Changing an antibody Fv against an AraC family transcriptional regulator

The starting design was an antibody Fv that sat on a mostly helical face of an AraC family transcriptional regulator from a Bacteroidales bacterium. Every structure and outcome here came from computer prediction, and none from an experiment.

Target sequence: MSQLIKQNTGKSVNEWIEDYVMLEAKALLKSTNMTIQQISDEMNFPSQSFFGKYFKRVKGISPREFKKT

Starting design: VH: EVQLVESGPALVKPTQTLTLTCSFSGFSVSSSDVAISWIRQPPGKALEWLALILELSGSDYITYSSSLKTRLTISKDTSKSQVVLTMTNMDPVDTATYYCARIQSFGGPDKIPIRLWGRGTLVTVSS VL: QPVLTQPPSASGTPGQRVTISCSGSSSNSGRRGVSWYQQVPGTAPKLLIYGNSNRPSGVPDRFSGSKSATSASLAISGLQSEDEADYYCAALYFGISIIVVFGGGTKLTVL

Structure prediction before any mutation:
């Protein structure tokens, strides 16, 4: 993960969008009372399970775990 | 050479489902620098964005126009270098030229335009 | 739902400078750089300007773009008859999800 980001100083469209999607997901988790399901739905993920797996793959911990940090 | 080509039926009857395919060469739909969008244009009218698909860390990220969300499905087939759009319950007002397009970054979050447009395919919805 | 507003038409004579505006709604949160597209009747749109003011290779330097807080402009200097076309602004919006928004288009007539 970090290795790919370091090698692409001129980020691709996918990398720019992923950076934003993760930033928005983290902000919603920390700064609102939205449930994980609500965040997943509003961010257009196909399911809460999908969002949870995606977030954990990118961040290393689940959305629920991240919210507690 | 990088190219995008739309294909699908020229004529669709009301209530039918439209299936459009965007075929491309010179890049892979699984590439980390590929975002594909569908846009339509009714004759003599403005461009209207429909959908966006790209891959984020092995998963598809998809967004739709809010007004058409319940009627649209976009997917990709990496083995065929294709993106497919379906639109259900077609109506004469959906008569338009349908474009697929590639969004690419020119090196910043403010520099992400539609860089390449397909030629478009006219879909007429008529009894 | 964000909106980009353009005048429906503009006109000029050969050699003149014409500007076309692209205004965001009061809810402009998340709008990224504005792009401009030229569409000659019967053809697909073509990228003219990206990131508010950058020209891709092959676009003449008489096309330029600029922005202010909620507004963007396309300027065409040295207007030529072949510039008669429809012009669209567009932007990605980075909100709770990512969408693309087009302006309504401006029909440019060269008199």
């Amino acid at each position: 993960m970090s290795q790919l980001i370091k090698q692409n100083t001129g980020k691709s469209v996918n990398e720019w969008i992923e950076d934003y999607v993760m930033l928005e997901a983290k902000a919603l988790l920390k700064s609102t009372n939205m449930t994980i399901q609500q965040i997943s739905d509003e961010m257009n993920f196909p399911s809460q399970s999908f969002f949870g797996k995606y977030f954990k793959r990118v961040k290393g911990i689940s959305p629920r775990e991240f919210k507690k940090t | 050479e990088v190219q995008l080509v739309e294909s699908g039926p020229a004529l669709v009857k009301p209530t039918q489902t439209l299936t459009l395919t965007c075929s491309f060469s010179g890049f892979s739909v699984s590439s980390s620098d590929v975002a594909i969008s569908w846009i339509r244009q009714p004759p003599g009218k403005a461009l209207e964005w429909l959908a966006l698909i790209l891959e984020l860390s092995g998963s598809d990220y998809i967004t739709y126009s809010s007004s058409l969300k319940t009627r649209l499905t976009i997917s990709k087939d990496t083995s065929k270098s294709q993106v497919v759009l379906t639109m259900t319950n077609m109506d004469p007002v959906d008569t338009a030229t349908y474009y697929c397009a590639r969004i690419q970054s020119f090196g910043g979050p403010d520099k992400i335009p539609i860089r390449l447009w397909g030629r478009g395919t006219l879909v007429t919805v008529s009894s | 739902q964000p909106v980009l507003t353009q005048p429906p038409s503009a006109s000029g004579t050969p050699g003149q400078r014409v500007t076309i505006s692209c205004s965001g709604s009061s809810s402009n949160s998340g709008r990224r750089g504005v792009s401009w597209y030229q569409q000659v009747p019967g053809t697909a749109p073509k990228l003219l300007i990206y990131g508010n003011s950058n020209r891709p290779s092959g676009v003449p330097d008489r096309f330029s773009g600029s922005k202010s807080a909620t507004s963007a402009s396309l300027a065409i200097s040295g207007l030529q008859s072949e510039d008669e076309a429809d012009y669209y602004c567009a932007a990605l919006y980075f909100g709770i999800s990512i969408i693309v928004v087009f302006g309504g288009g401006t029909k440019l007539t060269v008199l």

Heavy and light chain residues carry H: and L:, target residues have no prefix, and numbering is sequential along each chain rather than by an antibody scheme. CDR-H1 lay against Ser12, Val13 and Asn14. CDR-H2 covered Asn14, Ile17, Glu18 and Val21 and reached Phe50, Tyr54 and Arg57. CDR-H3 rested on Val13 and Trp16, while CDR-L3 hydrogen-bonded to Tyr20 through its backbone and extended to Glu42, Met43 and Asn44.

Round 1. When H:Leu54Trp/H:Gly58Leu/H:Ile112Glu was introduced into the starting design, predicted binding was greatly weakened. H:Leu54 had packed against Asn14 and Ile17, H:Ile112 against Val13 and Trp16, and H:Gly58 had grazed Arg57. The variant could not be placed reliably, so crowding in CDR-H2 and a charge on a hydrophobic patch were only possible explanations.

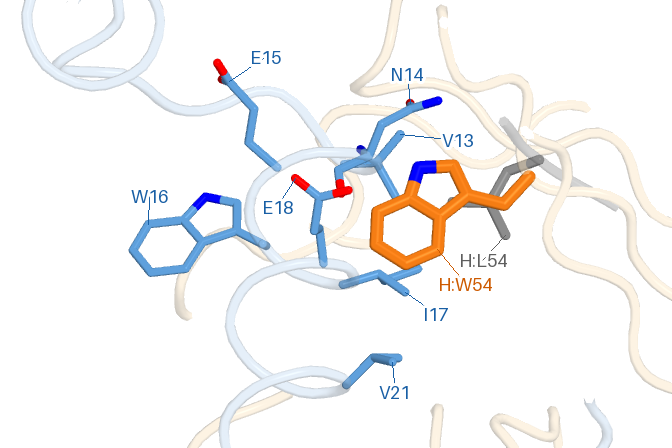
H:Leu54Trp near Asn14 and Ile17, with the variant overlaid on the earlier pose, the old side chain gray, the new one orange and target residues blue. Throughout, dashed lines are the polar contacts of just the one model drawn; the description keeps to bonds found in a majority of the models.

Round 2. The H:Ser59Ile/H:Phe106Tyr/L:Ile96Val variant's affinity was estimated to be higher than the starting design's, and it became the best design so far. H:Ser59 had contacted Phe50 and hydrogen-bonded to Arg57, whereas isoleucine lay against Phe45 and Tyr54. L:Val96 kept Glu42 but gave up Leu28, and position H:106 had no persistent contact either way. Hydrophobic packing against the aromatic rings was a plausible benefit, though no change was isolated.

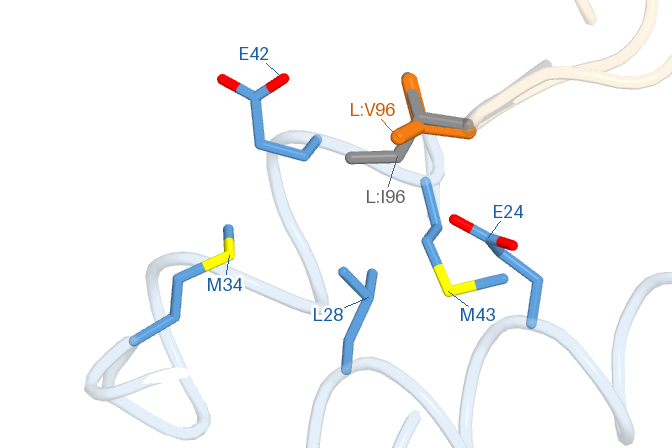
L:Ile96Val with Leu28, Glu42 and Met43.

Round 3. The predicted result for H:Tyr61Ile/H:Ile103Val/L:Phe94Leu was a large loss of binding. H:Tyr61 had rested on Val21, L:Phe94 had packed on Tyr20 and bonded to it through the backbone, and H:Ile103 had only brushed Val13. No dependable pose emerged. All three side chains shrank, and losing two rings may have left too little surface against the helix.

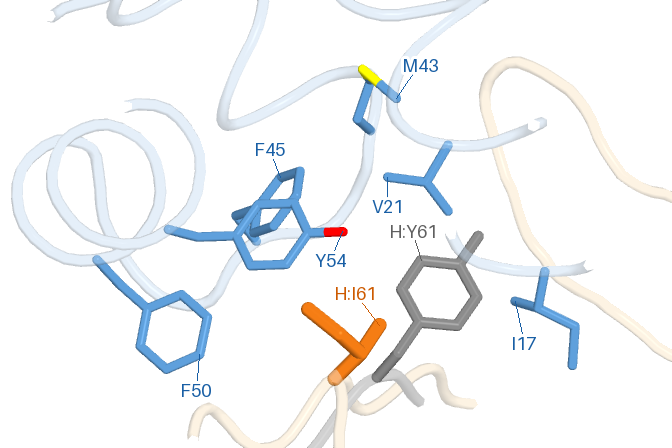
H:Tyr61Ile with Ile17, Val21 and Phe45.

Round 4. With H:Asp33Leu/L:Ile98Pro, the modelled complex seemed far more loosely bound. H:Asp33 had touched Ser12 and hydrogen-bonded to Asn14 and the Val13 backbone, while L:Ile98 had covered Ile17 and Tyr20. The variant's position was uncertain, but leucine cannot make a side-chain hydrogen bond, and proline could have distorted CDR-L3.

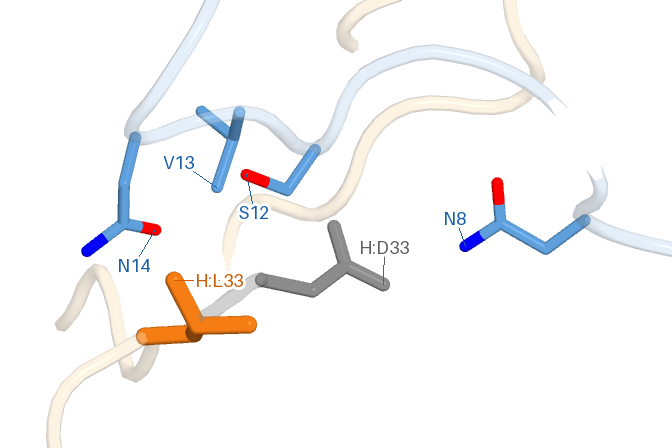
H:Asp33Leu near Ser12, Val13 and Asn14, with the variant overlaid on the earlier pose.

Round 5. When H:Ile103Trp/L:Ile98Val was introduced into the best design so far, predicted binding improved, and both changes were carried forward. Tryptophan packed on Val13, which isoleucine had hardly reached, while L:Val98 kept Ile17 and let go of Tyr20. H:Leu56 traded Ile17 for Val21, H:Ser32 gained a backbone bond to Asn14, and H:Asp33 lost its bond to Val13. Fuller coverage of the nonpolar Val13 may have outweighed the losses.

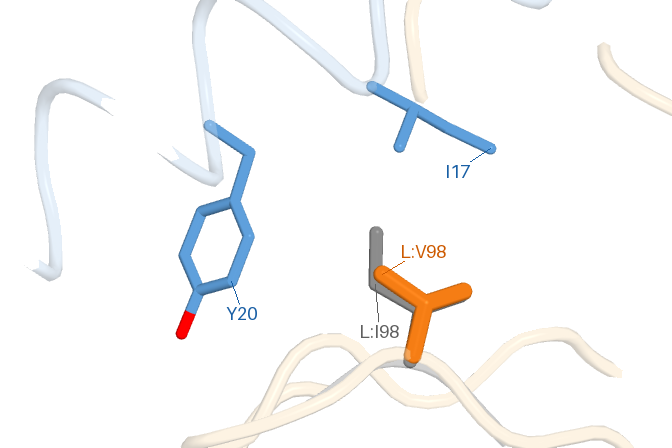
L:Ile98Val with Ile17 and Tyr20.

Round 6. The affinity of H:Ser57Val/H:Ser105Arg was estimated to be far below that of the best design so far. Valine kept the backbone bond to Arg57 but lost both bonds to Glu18. Arginine still bonded to the Lys11 backbone but lacked serine's Val13 contact and side-chain bond to Trp16. H:Gly107 gained a bond to Trp16, yet H:Trp103 left Val13 and CDR-L3 lost both bonds to Tyr20. The small hydroxyl side chains apparently suited these polar sites better.

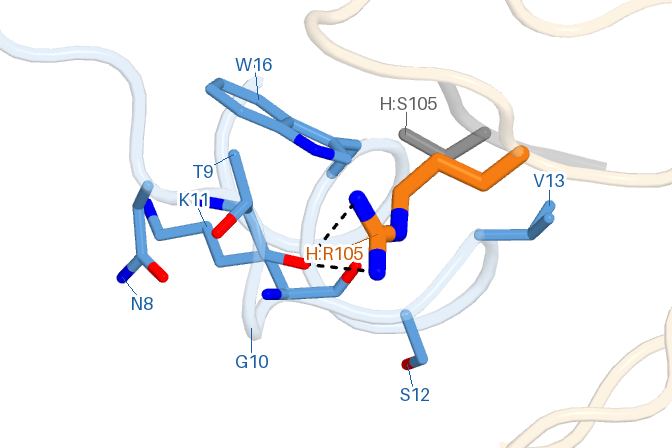
H:Ser105Arg with Lys11, Ser12, Val13 and Trp16.

Round 7. For H:Leu56His/H:Ile112Gln, the prediction was a large loss of binding. H:Leu56 had packed among Asn14, Glu18, Val21 and Tyr54, and H:Ile112 on Val13 and Trp16. Neither replacement held a lasting contact, and the Fv shifted, losing H:Ser57's backbone bond to Glu18 and H:Ile59's contact with Phe45. Polar groups were probably poor substitutes at these two hydrophobic anchors.

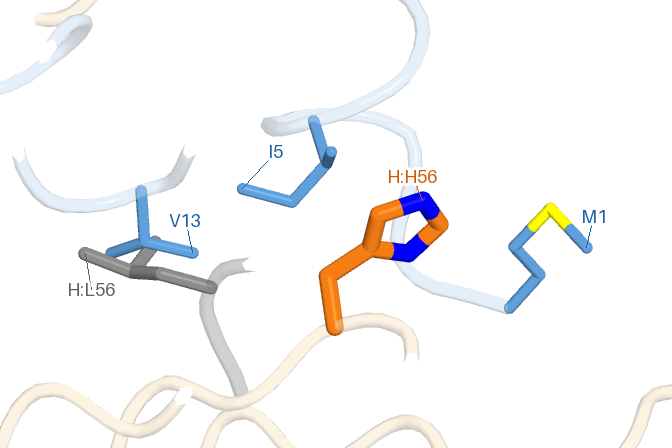
H:Leu56His with Met1, Ile5 and Val13, the old binder overlaid on the new pose.

Round 8. With H:Ala35Val/H:Ile59Glu/L:Gly95Ser, the computed complex seemed much more loosely bound. H:Val35 still met Val13, and L:Ser95 kept the backbone bond to Tyr20. H:Ile59 had by then been touching Phe45, Phe50 and Tyr54; glutamate kept only Phe50 of these and formed a salt bridge with Arg57. H:Ser57 also lost its backbone bond to Glu18. The charge pair seemingly did not repay the lost aromatic packing.

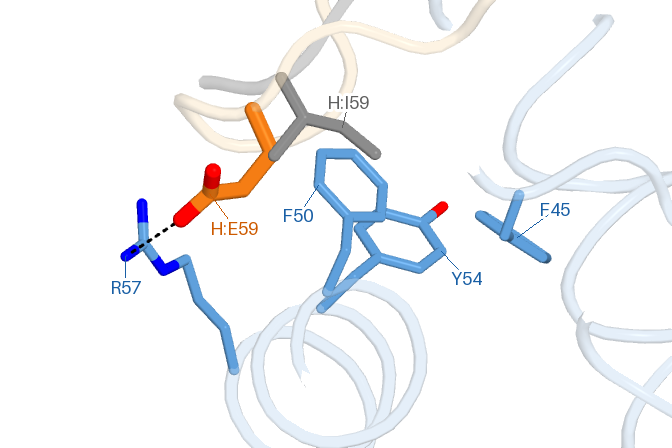
H:Ile59Glu with Phe45, Phe50, Tyr54 and Arg57.

Round 9. When H:Leu54Gln/L:Gly95Phe/L:Val98Met was introduced, predicted binding fell sharply. H:Leu54 and L:Val98 had both packed on Ile17, and L:Gly95 had offered its backbone to Tyr20. With no trustworthy pose, the cause remained open, although a polar group beside Ile17 or a ring in place of glycine could each have been disruptive.

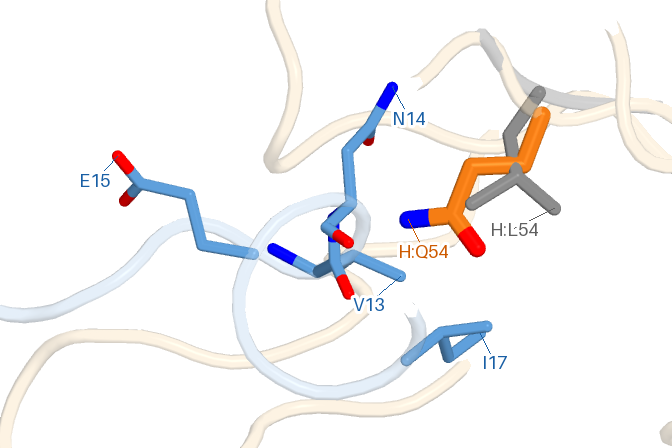
H:Leu54Gln near Asn14 and Ile17, with the variant overlaid on the earlier pose.

Round 10. The H:Ile112Val/L:Gly95Tyr/L:Ser97Arg variant's estimated affinity was much lower than that of the best design so far. The shorter H:Val112 reached Val13 but no longer Trp16. L:Arg97 bonded to the Glu42 backbone, where serine had skimmed Met43 and Asn44. The backbone bonds from L:94 and L:95 to Tyr20 disappeared, and one from L:Val96 appeared, suggesting that the bulkier loop had reseated.

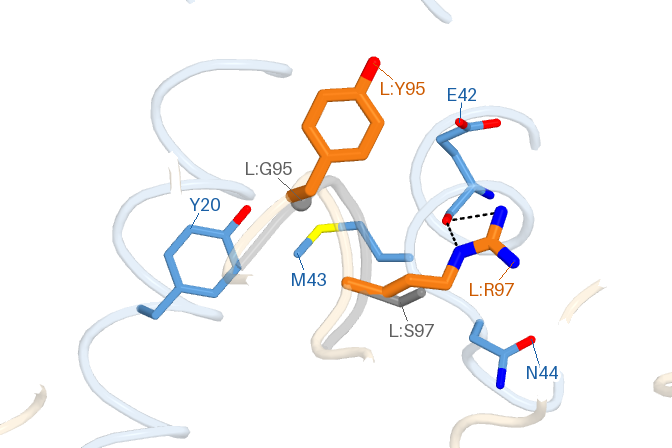
L:Ser97Arg and L:Gly95Tyr with Tyr20, Glu42, Met43 and Asn44.

Round 11. The predicted verdict on H:Asp33Glu/H:Leu54Ser/H:Ser57Ala was a loss, though a milder one. Position H:33 stayed marginal. H:Ser54 hydrogen-bonded to Asn14 but gave up leucine's packing on Ile17, and H:Ala57 touched Tyr54 but lost the bonds to Glu18. CDR-L3 lost its Tyr20 bonds and Ile17 contact. New packing by H:Leu56 on Ile17 and H:Pro109 on Tyr20 apparently did not make up the difference.

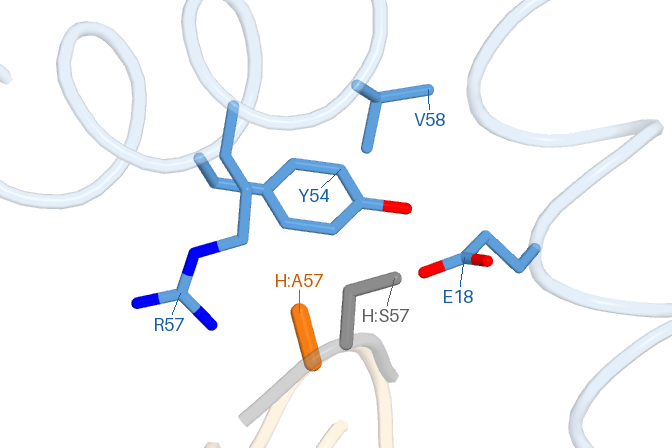
H:Ser57Ala with Glu18, Tyr54 and Arg57.

Round 12. With H:Ala35Ser/H:Leu56Asn/H:Ile59Pro, the modelled complex seemed far more loosely bound. The Fv adopted another pose: H:Ser35 met Leu4 instead of Val13, H:Asn56 left the Val21 and Tyr54 patch to bond with the Val13 backbone, and H:Pro59 had no stable partner. As in round 7, a polar residue at H:56 accompanied displacement, suggesting that hydrophobic packing there helped locate the Fv.

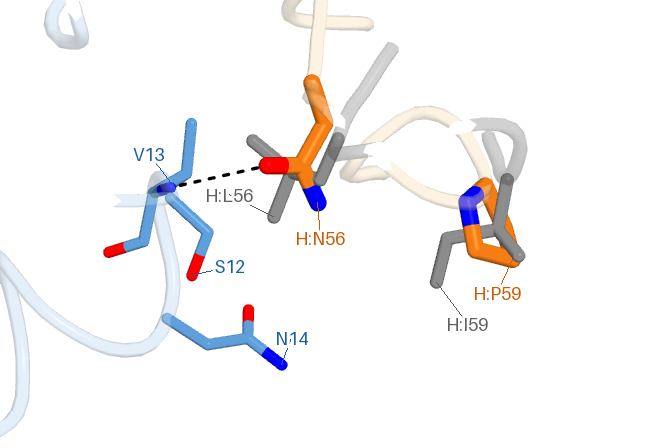
H:Leu56Asn and H:Ile59Pro with Ser12, Val13 and Asn14, the old binder overlaid on the new pose.

Round 13. When H:Val34Ala/H:Ile59Ala/H:Ser105Gly was introduced, predicted binding was greatly weakened. Position H:34 grazed Asn14 before and after. H:Ala59 reached only Phe50 of the three rings, and H:Gly105 lost serine's bonds to Lys11 and Trp16. H:Ile112 also came off Trp16, although H:Ser31 gained a backbone bond to Asn14. The trimming probably left both the aromatic cluster and the Trp16 site underfilled.

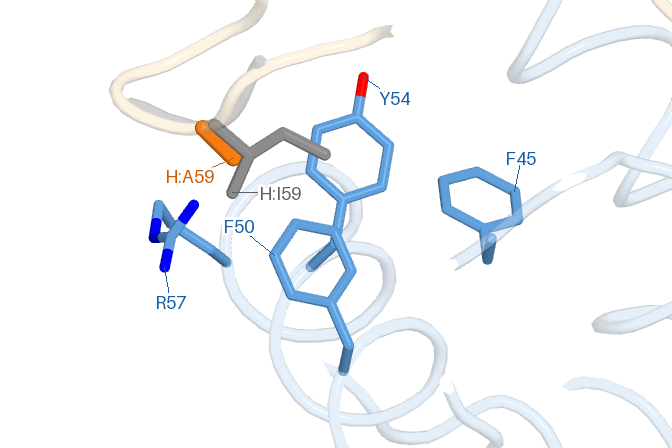
H:Ile59Ala with Phe45, Phe50 and Tyr54.

Round 14. The affinity of H:Tyr61Ile/H:Pro109Gly was estimated to be far below that of the best design so far. H:Tyr61 had spanned Ile17 and Val21, and H:Pro109 had rested on Trp16. As in round 3, a variant carrying H:Tyr61Ile could not be confidently placed. That pointed to the tyrosine's broad ring, though glycine could also have loosened CDR-H3.

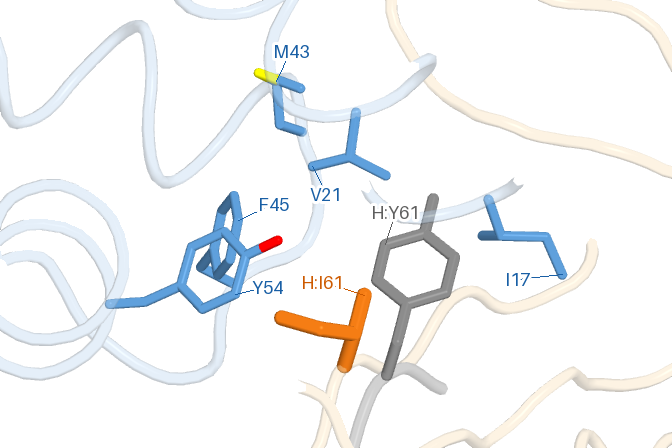
H:Tyr61Ile with Ile17, Val21, Met43 and Phe45.

Round 15. The prediction for H:Val34Ala/H:Leu56Met was a gain in binding, and this became the best design so far. H:Ala34 remained peripheral to Asn14. Methionine kept leucine's packing on Glu18, Val21 and Tyr54 but dropped Asn14, and L:Val98 gained Tyr20. The backbone bonds from H:Ser32 to Asn14 and H:Ser57 to Glu18 were lost, as was H:Ile59's Phe45 contact. A flexible hydrophobic chain may have fitted better, but the contacts did not clearly explain the gain.

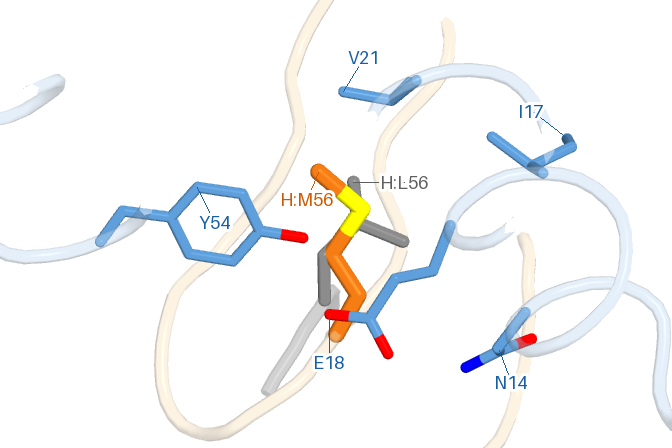
H:Leu56Met with Asn14, Glu18, Val21 and Tyr54.

Round 16. With H:Ala35Val/L:Ile99Tyr, the computed complex seemed about as tightly bound as the best design so far, and the changes were not kept. Valine met Val13 as alanine had, and L:99 made no regular contact with either side chain. L:Val96 gained Met43 while L:Val98 lost Tyr20. This tolerance suggested that H:Ala35Val had not been the main problem in round 8.

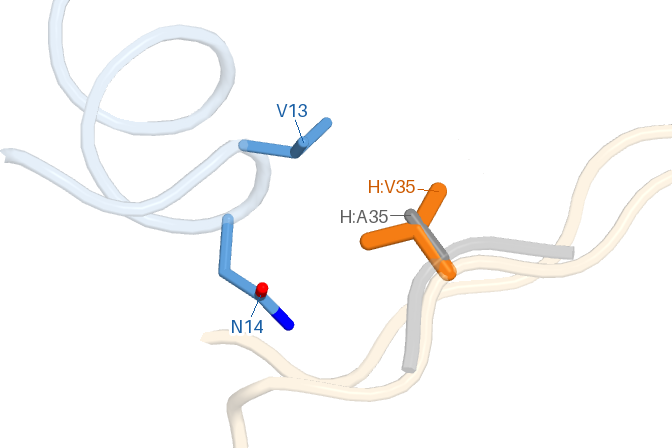
H:Ala35Val with Val13 and Asn14.

The best design overall came from round 15 and carried H:Val34Ala/H:Leu56Met/H:Ser59Ile/H:Ile103Trp/H:Phe106Tyr/L:Ile96Val/L:Ile98Val. Its interface was modelled with confidence, and its predicted binding was far stronger than the starting design's.

Final design: VH: EVQLVESGPALVKPTQTLTLTCSFSGFSVSSSDAAISWIRQPPGKALEWLALILEMSGIDYITYSSSLKTRLTISKDTSKSQVVLTMTNMDPVDTATYYCARWQSYGGPDKIPIRLWGRGTLVTVSS VL: QPVLTQPPSASGTPGQRVTISCSGSSSNSGRRGVSWYQQVPGTAPKLLIYGNSNRPSGVPDRFSGSKSATSASLAISGLQSEDEADYYCAALYFGVSVIVVFGGGTKLTVL

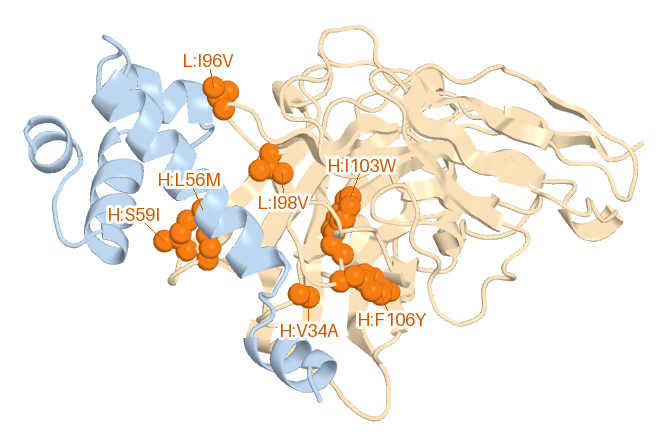
The whole final complex, with the target pale blue, the binder pale orange and side chains that differ from the start as orange spheres.

Since changes always came in groups, preferences at single positions remained inferences. The predictions favored hydrophobic coverage of two regions. Over Ile17, Val21, Phe50 and Tyr54, that meant leucine at H:54, methionine or leucine at H:56, isoleucine at H:59 and tyrosine at H:61. Over Val13 and Trp16, it meant tryptophan at H:103, proline at H:109 and isoleucine at H:112, with alanine or valine at H:35.

Around these regions, the predictions favored small residues making hydrogen bonds: serine at H:57 for Glu18, serine at H:105 for Lys11 and Trp16, and glycine at L:95, whose backbone joined that of L:Phe94 in holding Tyr20, with valine at L:98 packed alongside. They disfavored polar or shortened side chains at the hydrophobic anchors, bulk at L:95 or H:105, and new prolines in the contact loops, even where a variant gained a hydrogen bond or salt bridge in exchange.